The target is tumor necrosis factor alpha-induced protein 8 from Xenopus tropicalis.

Target sequence: MATDVFSSKNLAVQAQKKILGKMASSKYIATSLIDDTSGEVLDELYQLTREYTQSKKESEKVIKNLIKTVIKLAVLYRNNQFNEEEIALMEKFKRKVHQLAMTVVSFYQVEYTFDRNVLSKLLNECRELLHQVIQRHLTAKSHGRVNNVFDHFSNCEFLAALYNPFGPFKQHLQRLCEGVNKMLDEDNI

Starting minibinder: MIKLSKEERIRLVKHYAFWYKRGNNEEKAREALEIIINGIYGPDASDKIDVDAIIEEAKKELKK

Backbone model:
């Protein structure tokens, strides 16, 4: 039986080369901006999205949009394209992503604490900060990519399905939280 | 002050204990606890709950 093989790391490398080719003429950024641990988390997010939506096309779109957004942020940041106000917004965004990551793990680890509205609110706060960070640098298409990603992940029905202890996503959630914990240990988020 | 049920308090103790046990880092475990409190009970709720008492209870549970 053939399985659907999706590699977020391979897509990230391809997207990085294309974006850098348009923005830079040198090979200063030879290493992948998406590390192995982040790639594993992105692969779990793809598998989860694939299983929830039952759509390869929709799932690839969501994860590709997330990868493109992360890479564009990293390139802008590394190339010092952000002004002082945008650096402050980026720091707030990074702190909110950290809070989200810890909350995702905490709701998994302690029974009966999951609250879909808490996670949805954190995700939408991340979305709002991200729109502000990119507003001067990226186009309406990039804002659309951000909305496509966060419309999916902040959806309360999706979050409730993910955390349902009697539902089909228990092992997906476990692997996601293991990856997020590893990212937290490595100070990636 | 926000009043916590016995069950709510036990769950908060478990949140701190998990993060402390994982990293043996009091500062990170406190951060995680405060994030959860503020998420569930609203902004600045960690100022209205006796967080130090929860942490002391968690430390006692970890010694068992």
């Amino acid at each position: 039986m053939a399985t659907d093989v999706f590699s977020s790391k391979n897509l990230a490398v391809q997207a990085q080369k294309k974006i850098l080719g348009k923005m830079a003429s040198s090979k200063y950024i030879a290493t992948s901006l998406i590390d192995d641990t982040s790639g594993e988390v992105l692969d779990e997010l793809y598998q989860l999205t694939r299983e929830y939506t039952q759509s390869k096309k929709e799932s690839e779109k969501v994860i590709k949009n997330l990868i493109k957004t992360v890479i564009k942020l990293a390139v802008l940041y590394r190339n010092n394209q952000f002004n002082e106000e945008e650096i402050a917004l980026m720091e707030k965004f990074k702190r909110k992503v950290h809070q989200l990551a810890m909350t995702v793990v905490s709701f998994y680890q302690v029974e009966y604490t999951f609250d879909r509205n808490v996670l949805s609110k954190l995700l939408n706060e991340c979305r709002e900060l991200l729109h502000q960070v990119i507003q001067r640098h990226l186009t309406a298409k990039s804002h659309g990519r951000v909305n496509n990603v966060f419309d999916h992940f902040s959806n309360c029905e999706f979050l409730a399905a993910l955390y349902n202890p009697f539902g089909p996503f228990k092992q997906h959630l476990q692997r996601l939280c293991e990856g997020v914990n590893k990212m937290l240990d490595e100070d990636n988020i | 002050m926000i009043k916590l049920s016995k069950e709510e308090r036990i769950r908060l103790v478990k949140h701190y204990a998990f993060w402390y046990k994982r990293g043996n880092n009091e500062e990170k475990a406190r951060e995680a606890l405060e994030i959860i409190i503020n998420g569930i009970y609203g902004p600045d709720a960690s100022d209205k709950i006796d967080v130090d008492a929860i942490i002391e209870e968690a430390k006692k549970e970890l010694k068992k």

Every structure and binding outcome here is predicted, not measured.

## W19S

The binder's Trp19 rests against target Met102, Val105 and Leu184 and hydrogen-bonds to Ser106. Does W19S enhance predicted affinity over the starting sequence?

No, it diminishes it. Serine only grazes target Met102 and Ser106, and is probably too small to cover this largely hydrophobic patch. Trp19 stays.

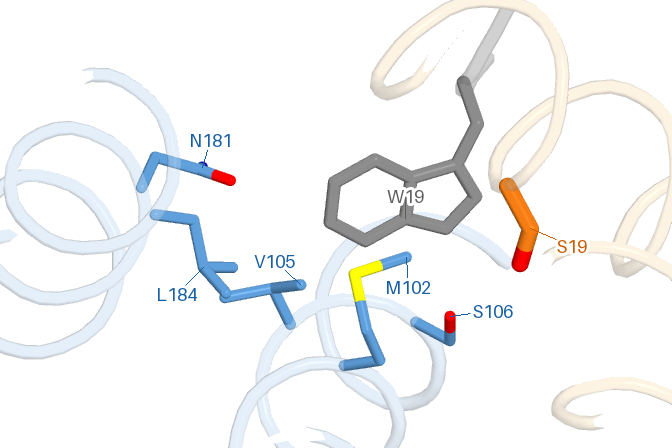
W19S beside target Met102, Val105, Ser106 and Leu184, with the old side chain gray, the new one orange and target residues blue. The close-ups each come from a single predicted structure, whose polar contacts are dashed; the description keeps to bonds found in a majority of the models.

## F18Y

The binder's Phe18 lies against target Val105 and Gln109. Is it true that F18Y leaves predicted binding about equal?

No, the mutant is predicted to bind better, and it becomes the parent sequence. Tyrosine keeps both contacts and adds a hydrogen bond to target Asn181, the likely source of the gain.

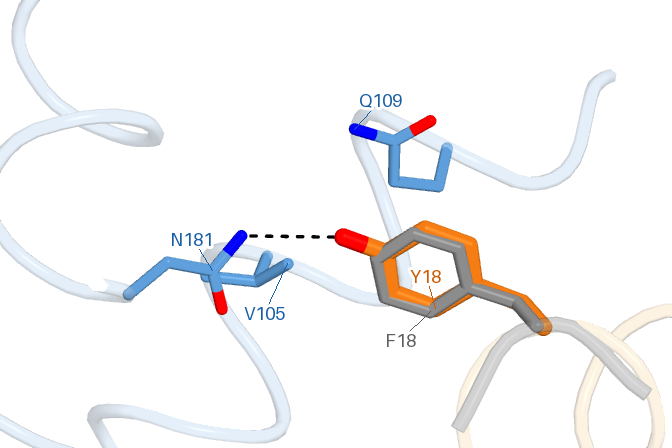
F18Y with target Val105, Gln109 and Asn181.

## I36V

The binder's Ile36 touches target Thr103, Ser106 and Phe107. Would the I36V mutant bind better or worse than the parent sequence?

Far worse, by prediction. Of those contacts, valine retains only Phe107, suggesting that isoleucine's extra carbon provides needed reach.

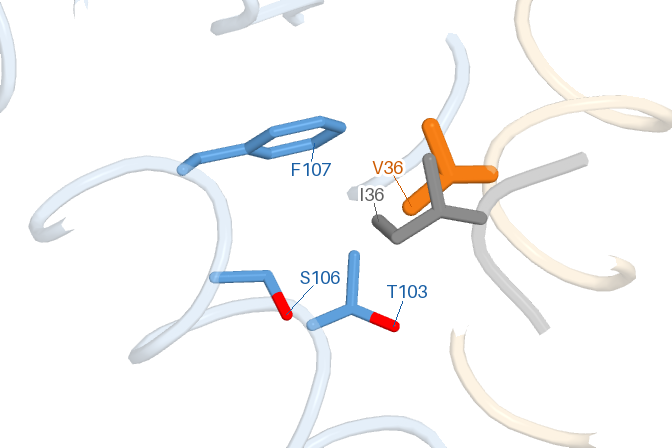
I36V with target Thr103, Ser106 and Phe107.

## A32F

The binder's Ala32 sits against target Met102. Does A32F reduce binding?

No, predicted binding holds. Phenylalanine reaches target Thr103 and Ser106 as well, but binder Ile36 loses its contact with Ser106, so gains and losses may cancel. The change is not kept.

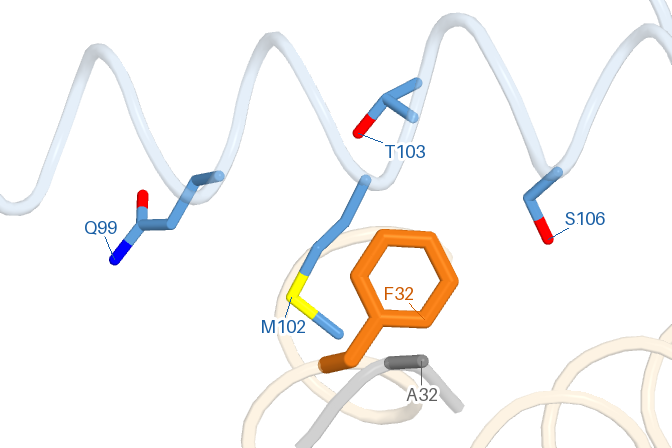
A32F with target Met102, Thr103 and Ser106.

## H15L

The binder's His15 meets target Ser106 and Val110. Would the H15L mutant outcompete the parent sequence?

Probably not, as the two are predicted to be evenly matched. Leucine touches the same residues, so filling the space may be enough here. His15 stays.

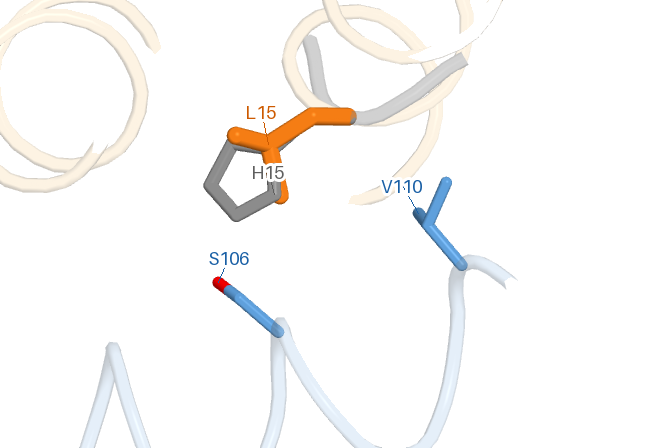
H15L with target Ser106 and Val110.

## W19F

W19F puts a smaller aromatic ring where binder Trp19 meets target Met102, Val105, Ser106 and Leu184. Is affinity enhanced over the parent sequence?

No, predicted affinity falls sharply. Phenylalanine touches target Met102 and Ser106 but loses Val105, Leu184 and the hydrogen bond. Being aromatic is apparently not enough.

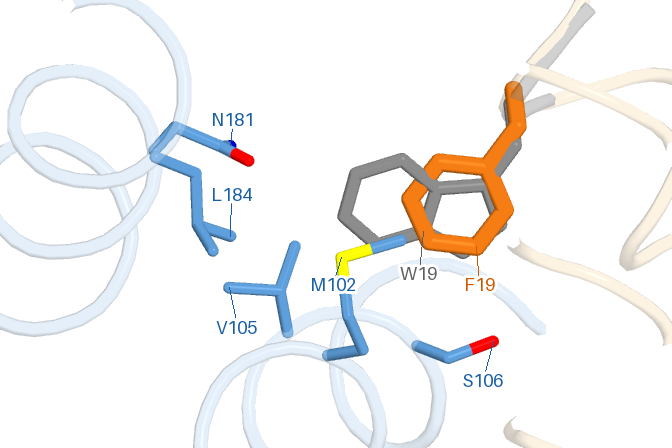
W19F with target Met102, Val105, Ser106 and Leu184.

## R11Y+K14M+W19I

In the parent sequence, Arg11 touches target Thr113, Lys14 touches target Val110, and Trp19 covers the patch around target Met102. Would the R11Y+K14M+W19I mutant bind about equally well?

No, it is expected to bind far worse, and the prediction cannot place it reliably on the target. Losing tryptophan is a plausible cause, but this mutant alone cannot separate the three changes.

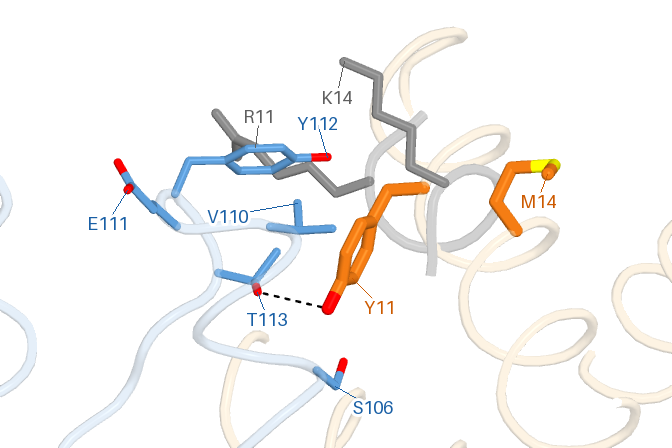
R11Y and K14M with target Val110, Tyr112 and Thr113.

## W19F+I35L+I36S

Along with Trp19, this mutant replaces binder Ile35, which touches target Gln99, and binder Ile36, which touches target Thr103, Ser106 and Phe107. Would W19F+I35L+I36S bind better or worse than the parent sequence?

The prediction is far worse, with no dependable binding arrangement to inspect. W19F is already costly alone, and the other changes' share is unclear.

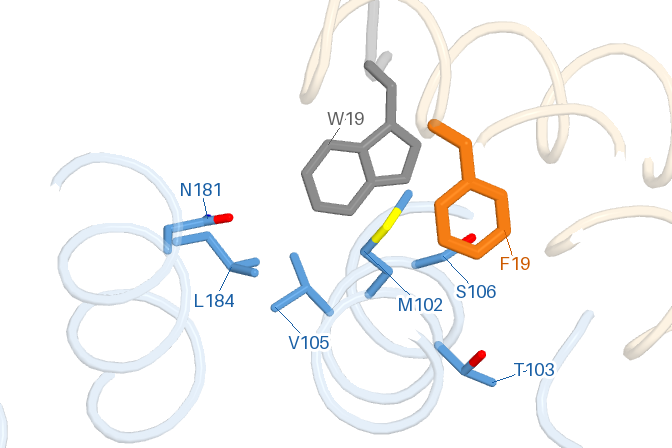
W19F, one of the three changes, with target Met102, Val105, Ser106 and Leu184.

## W19I

W19I by itself puts a branched hydrophobic side chain where binder Trp19 spans target Met102, Val105 and Leu184 and bonds to Ser106. Does it reduce binding?

Yes, predicted binding drops steeply. Isoleucine touches only target Met102 and Ser106, without the hydrogen bond. Like serine and phenylalanine, it seems to lack tryptophan's combination of a broad surface and a well-placed donor.

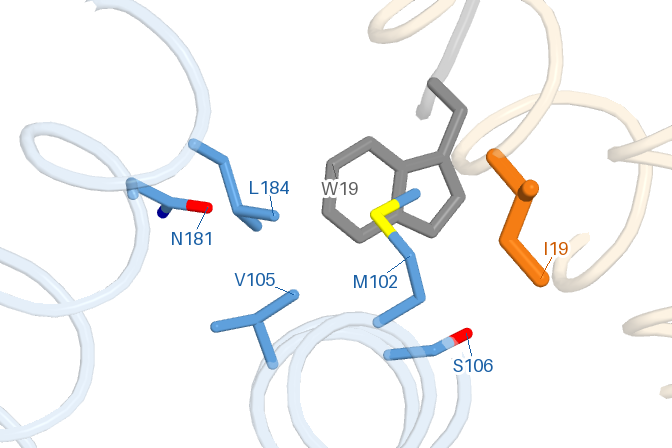
W19I with target Met102, Val105, Ser106 and Leu184.

## R11K

The binder's Arg11 leans on Thr113 in a target loop. Would the R11K mutant outcompete the parent sequence?

Yes, it is predicted to, and the change is carried forward. Lysine keeps that contact, lies against target Tyr112 and hydrogen-bonds to its backbone. Its compact charged tip may fit this loop better than arginine's wide one.

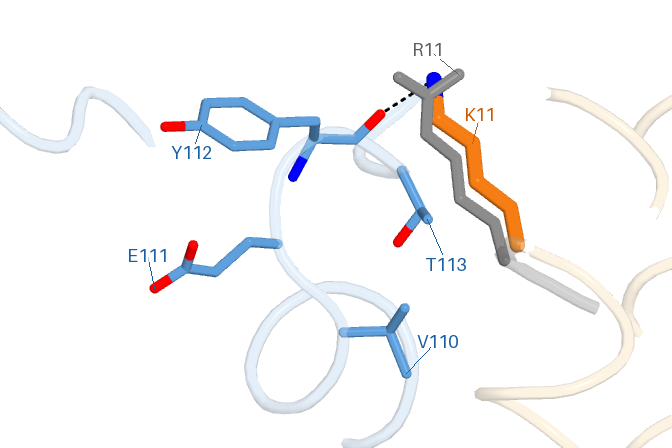
R11K with target Tyr112 and Thr113.

## R22K

The binder's Arg22 touches target Asn181, hydrogen-bonds to its backbone and forms a salt bridge with Asp185. Does R22K enhance affinity over the parent sequence?

No, predicted affinity is comparable, so this mutant is set aside. Lysine gives up the backbone bond but keeps the packing and salt bridge, suggesting that either positive side chain can serve.

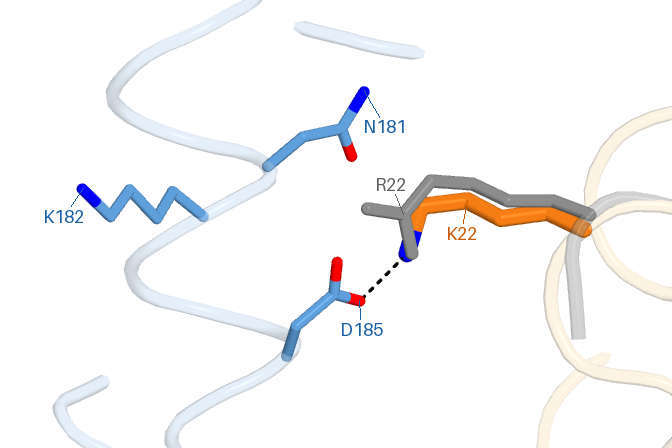
R22K with target Asn181 and Asp185.

## R22K+N24G+N38D

Here the same swap beside target Asn181 and Asp185 joins changes to binder Asn24, in a loop, and Asn38, in the second helix. Neither binder asparagine steadily touches the target. Do R22K+N24G+N38D and the parent sequence bind about equally?

No, the mutant is predicted to bind better, and all three changes are kept. Binder Asp38 only brushes target Gln99, while binder His15 and the Ile35 backbone gain hydrogen bonds to target Ser106 and Gln99, respectively. Some packing on target Tyr112 and Phe107 is lost. R22K alone is neutral, and the contacts do not reveal which change helps.

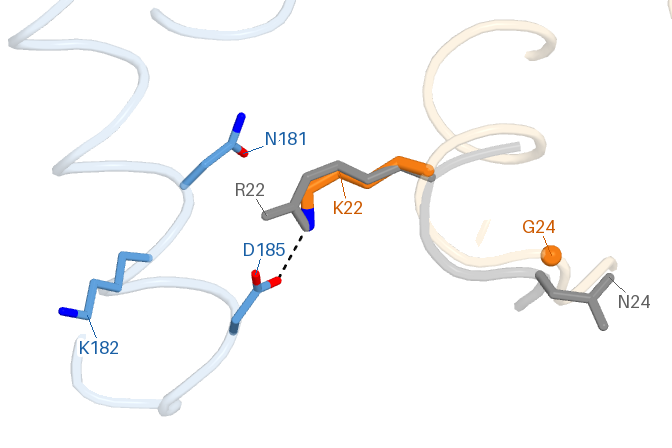
R22K and N24G with target Asn181, Lys182 and Asp185.

## I36S

In the new parent sequence, Ile36 touches just target Ser106. Would the I36S mutant bind better or worse?

Far worse, according to the prediction, which finds no convincing placement for it. Together with the valine result, this suggests that the position needs isoleucine's hydrophobic bulk.

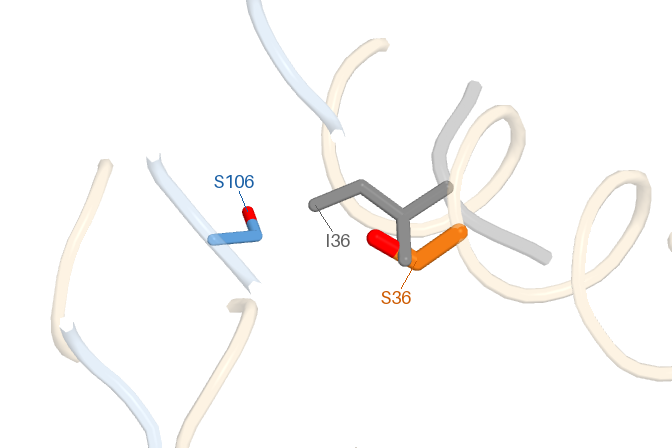
I36S with target Ser106.

## I40K

The binder's Ile40 rests on target Phe107. Does I40K reduce binding?

Yes, the predicted loss is large. The binder sits differently, with its Lys40 touching target Arg95 and hydrogen-bonding to it through the lysine's backbone. A charged side chain is probably a poor replacement in the original hydrophobic contact.

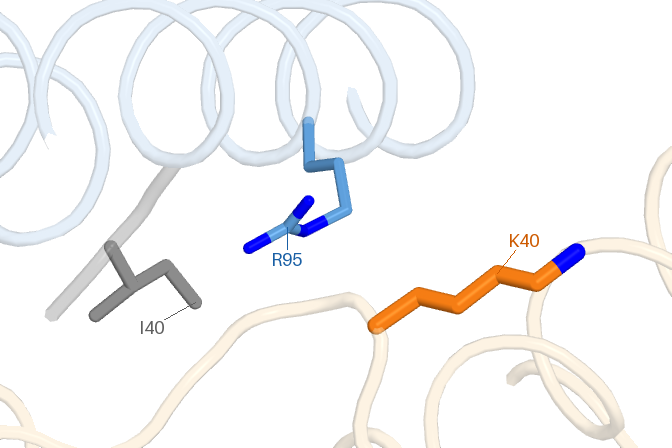
I40K with target Arg95, the old binder overlaid on the new pose.

## Y18F

The binder's Tyr18 touches target Val105 and Gln109 and hydrogen-bonds to Asn181. Would the Y18F mutant outcompete the parent sequence?

No, it is expected to lose narrowly. The ring keeps its contacts and only the hydrogen bond goes, consistent with a modest benefit from the hydroxyl.

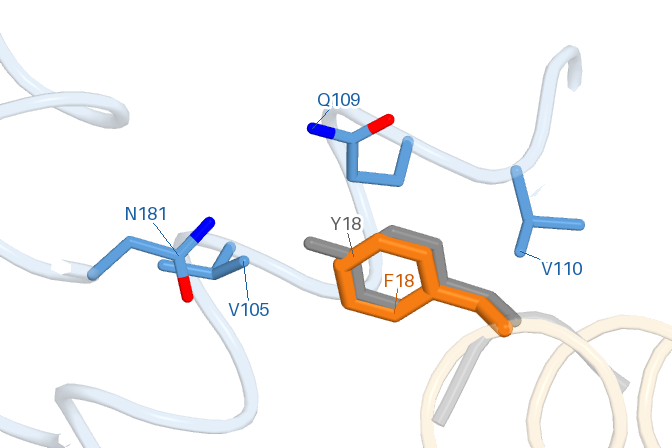
Y18F with target Val105, Gln109 and Asn181.

## Y18I

Y18I places an aliphatic side chain where binder Tyr18 meets target Val105, Gln109 and Asn181. Does it enhance affinity over the parent sequence?

No, predicted affinity is greatly diminished. The binder shifts, and isoleucine touches target Gln109 and Val110, leaving Val105 and Asn181. Binder Lys11 also loses its bond to the target loop. Since phenylalanine costs so much less, the ring probably helps seat the helix.

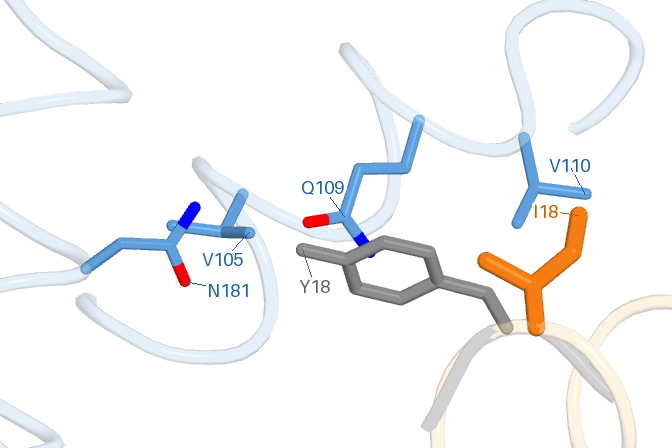
Y18I with target Val105, Gln109, Val110 and Asn181.

## What this target wants

The best design carries R11K+F18Y+R22K+N24G+N38D. Its interface is confidently modelled, and it is predicted to bind far better than the start.

Final sequence: MIKLSKEERIKLVKHYAYWYKKGGNEEKAREALEIIIDGIYGPDASDKIDVDAIIEEAKKELKK

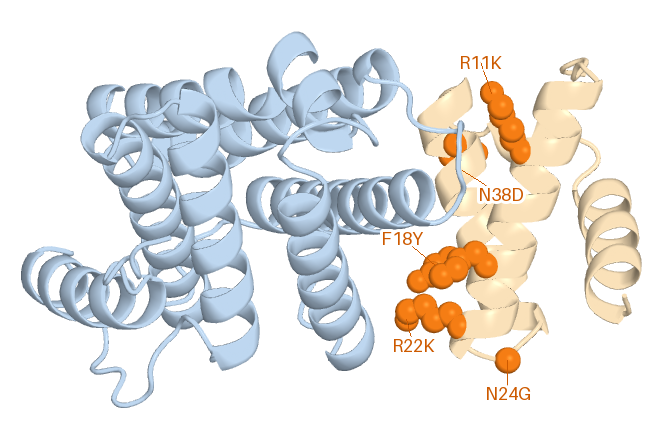
The final complex, with the target pale blue, the binder pale orange and side chains that differ from the start as orange spheres.

On the binder's first helix, the predictions favor two aromatic anchors that also hydrogen-bond: Trp19 over target Met102, Val105 and Ser106, and Tyr18 reaching target Asn181. Flanking them, they favor lysine at position 11 for the target's Tyr112 loop, and accept lysine or arginine at 22 opposite target Asp185. On the second helix, they favor hydrophobic Ile36 and Ile40 against target Ser106 and Phe107.

Binder position 15 tolerates leucine and 32 tolerates phenylalanine, though neither improves predicted binding. The predictions argue against shrinking Trp19 or Ile36, removing the ring at 18, or putting lysine's charge at 40.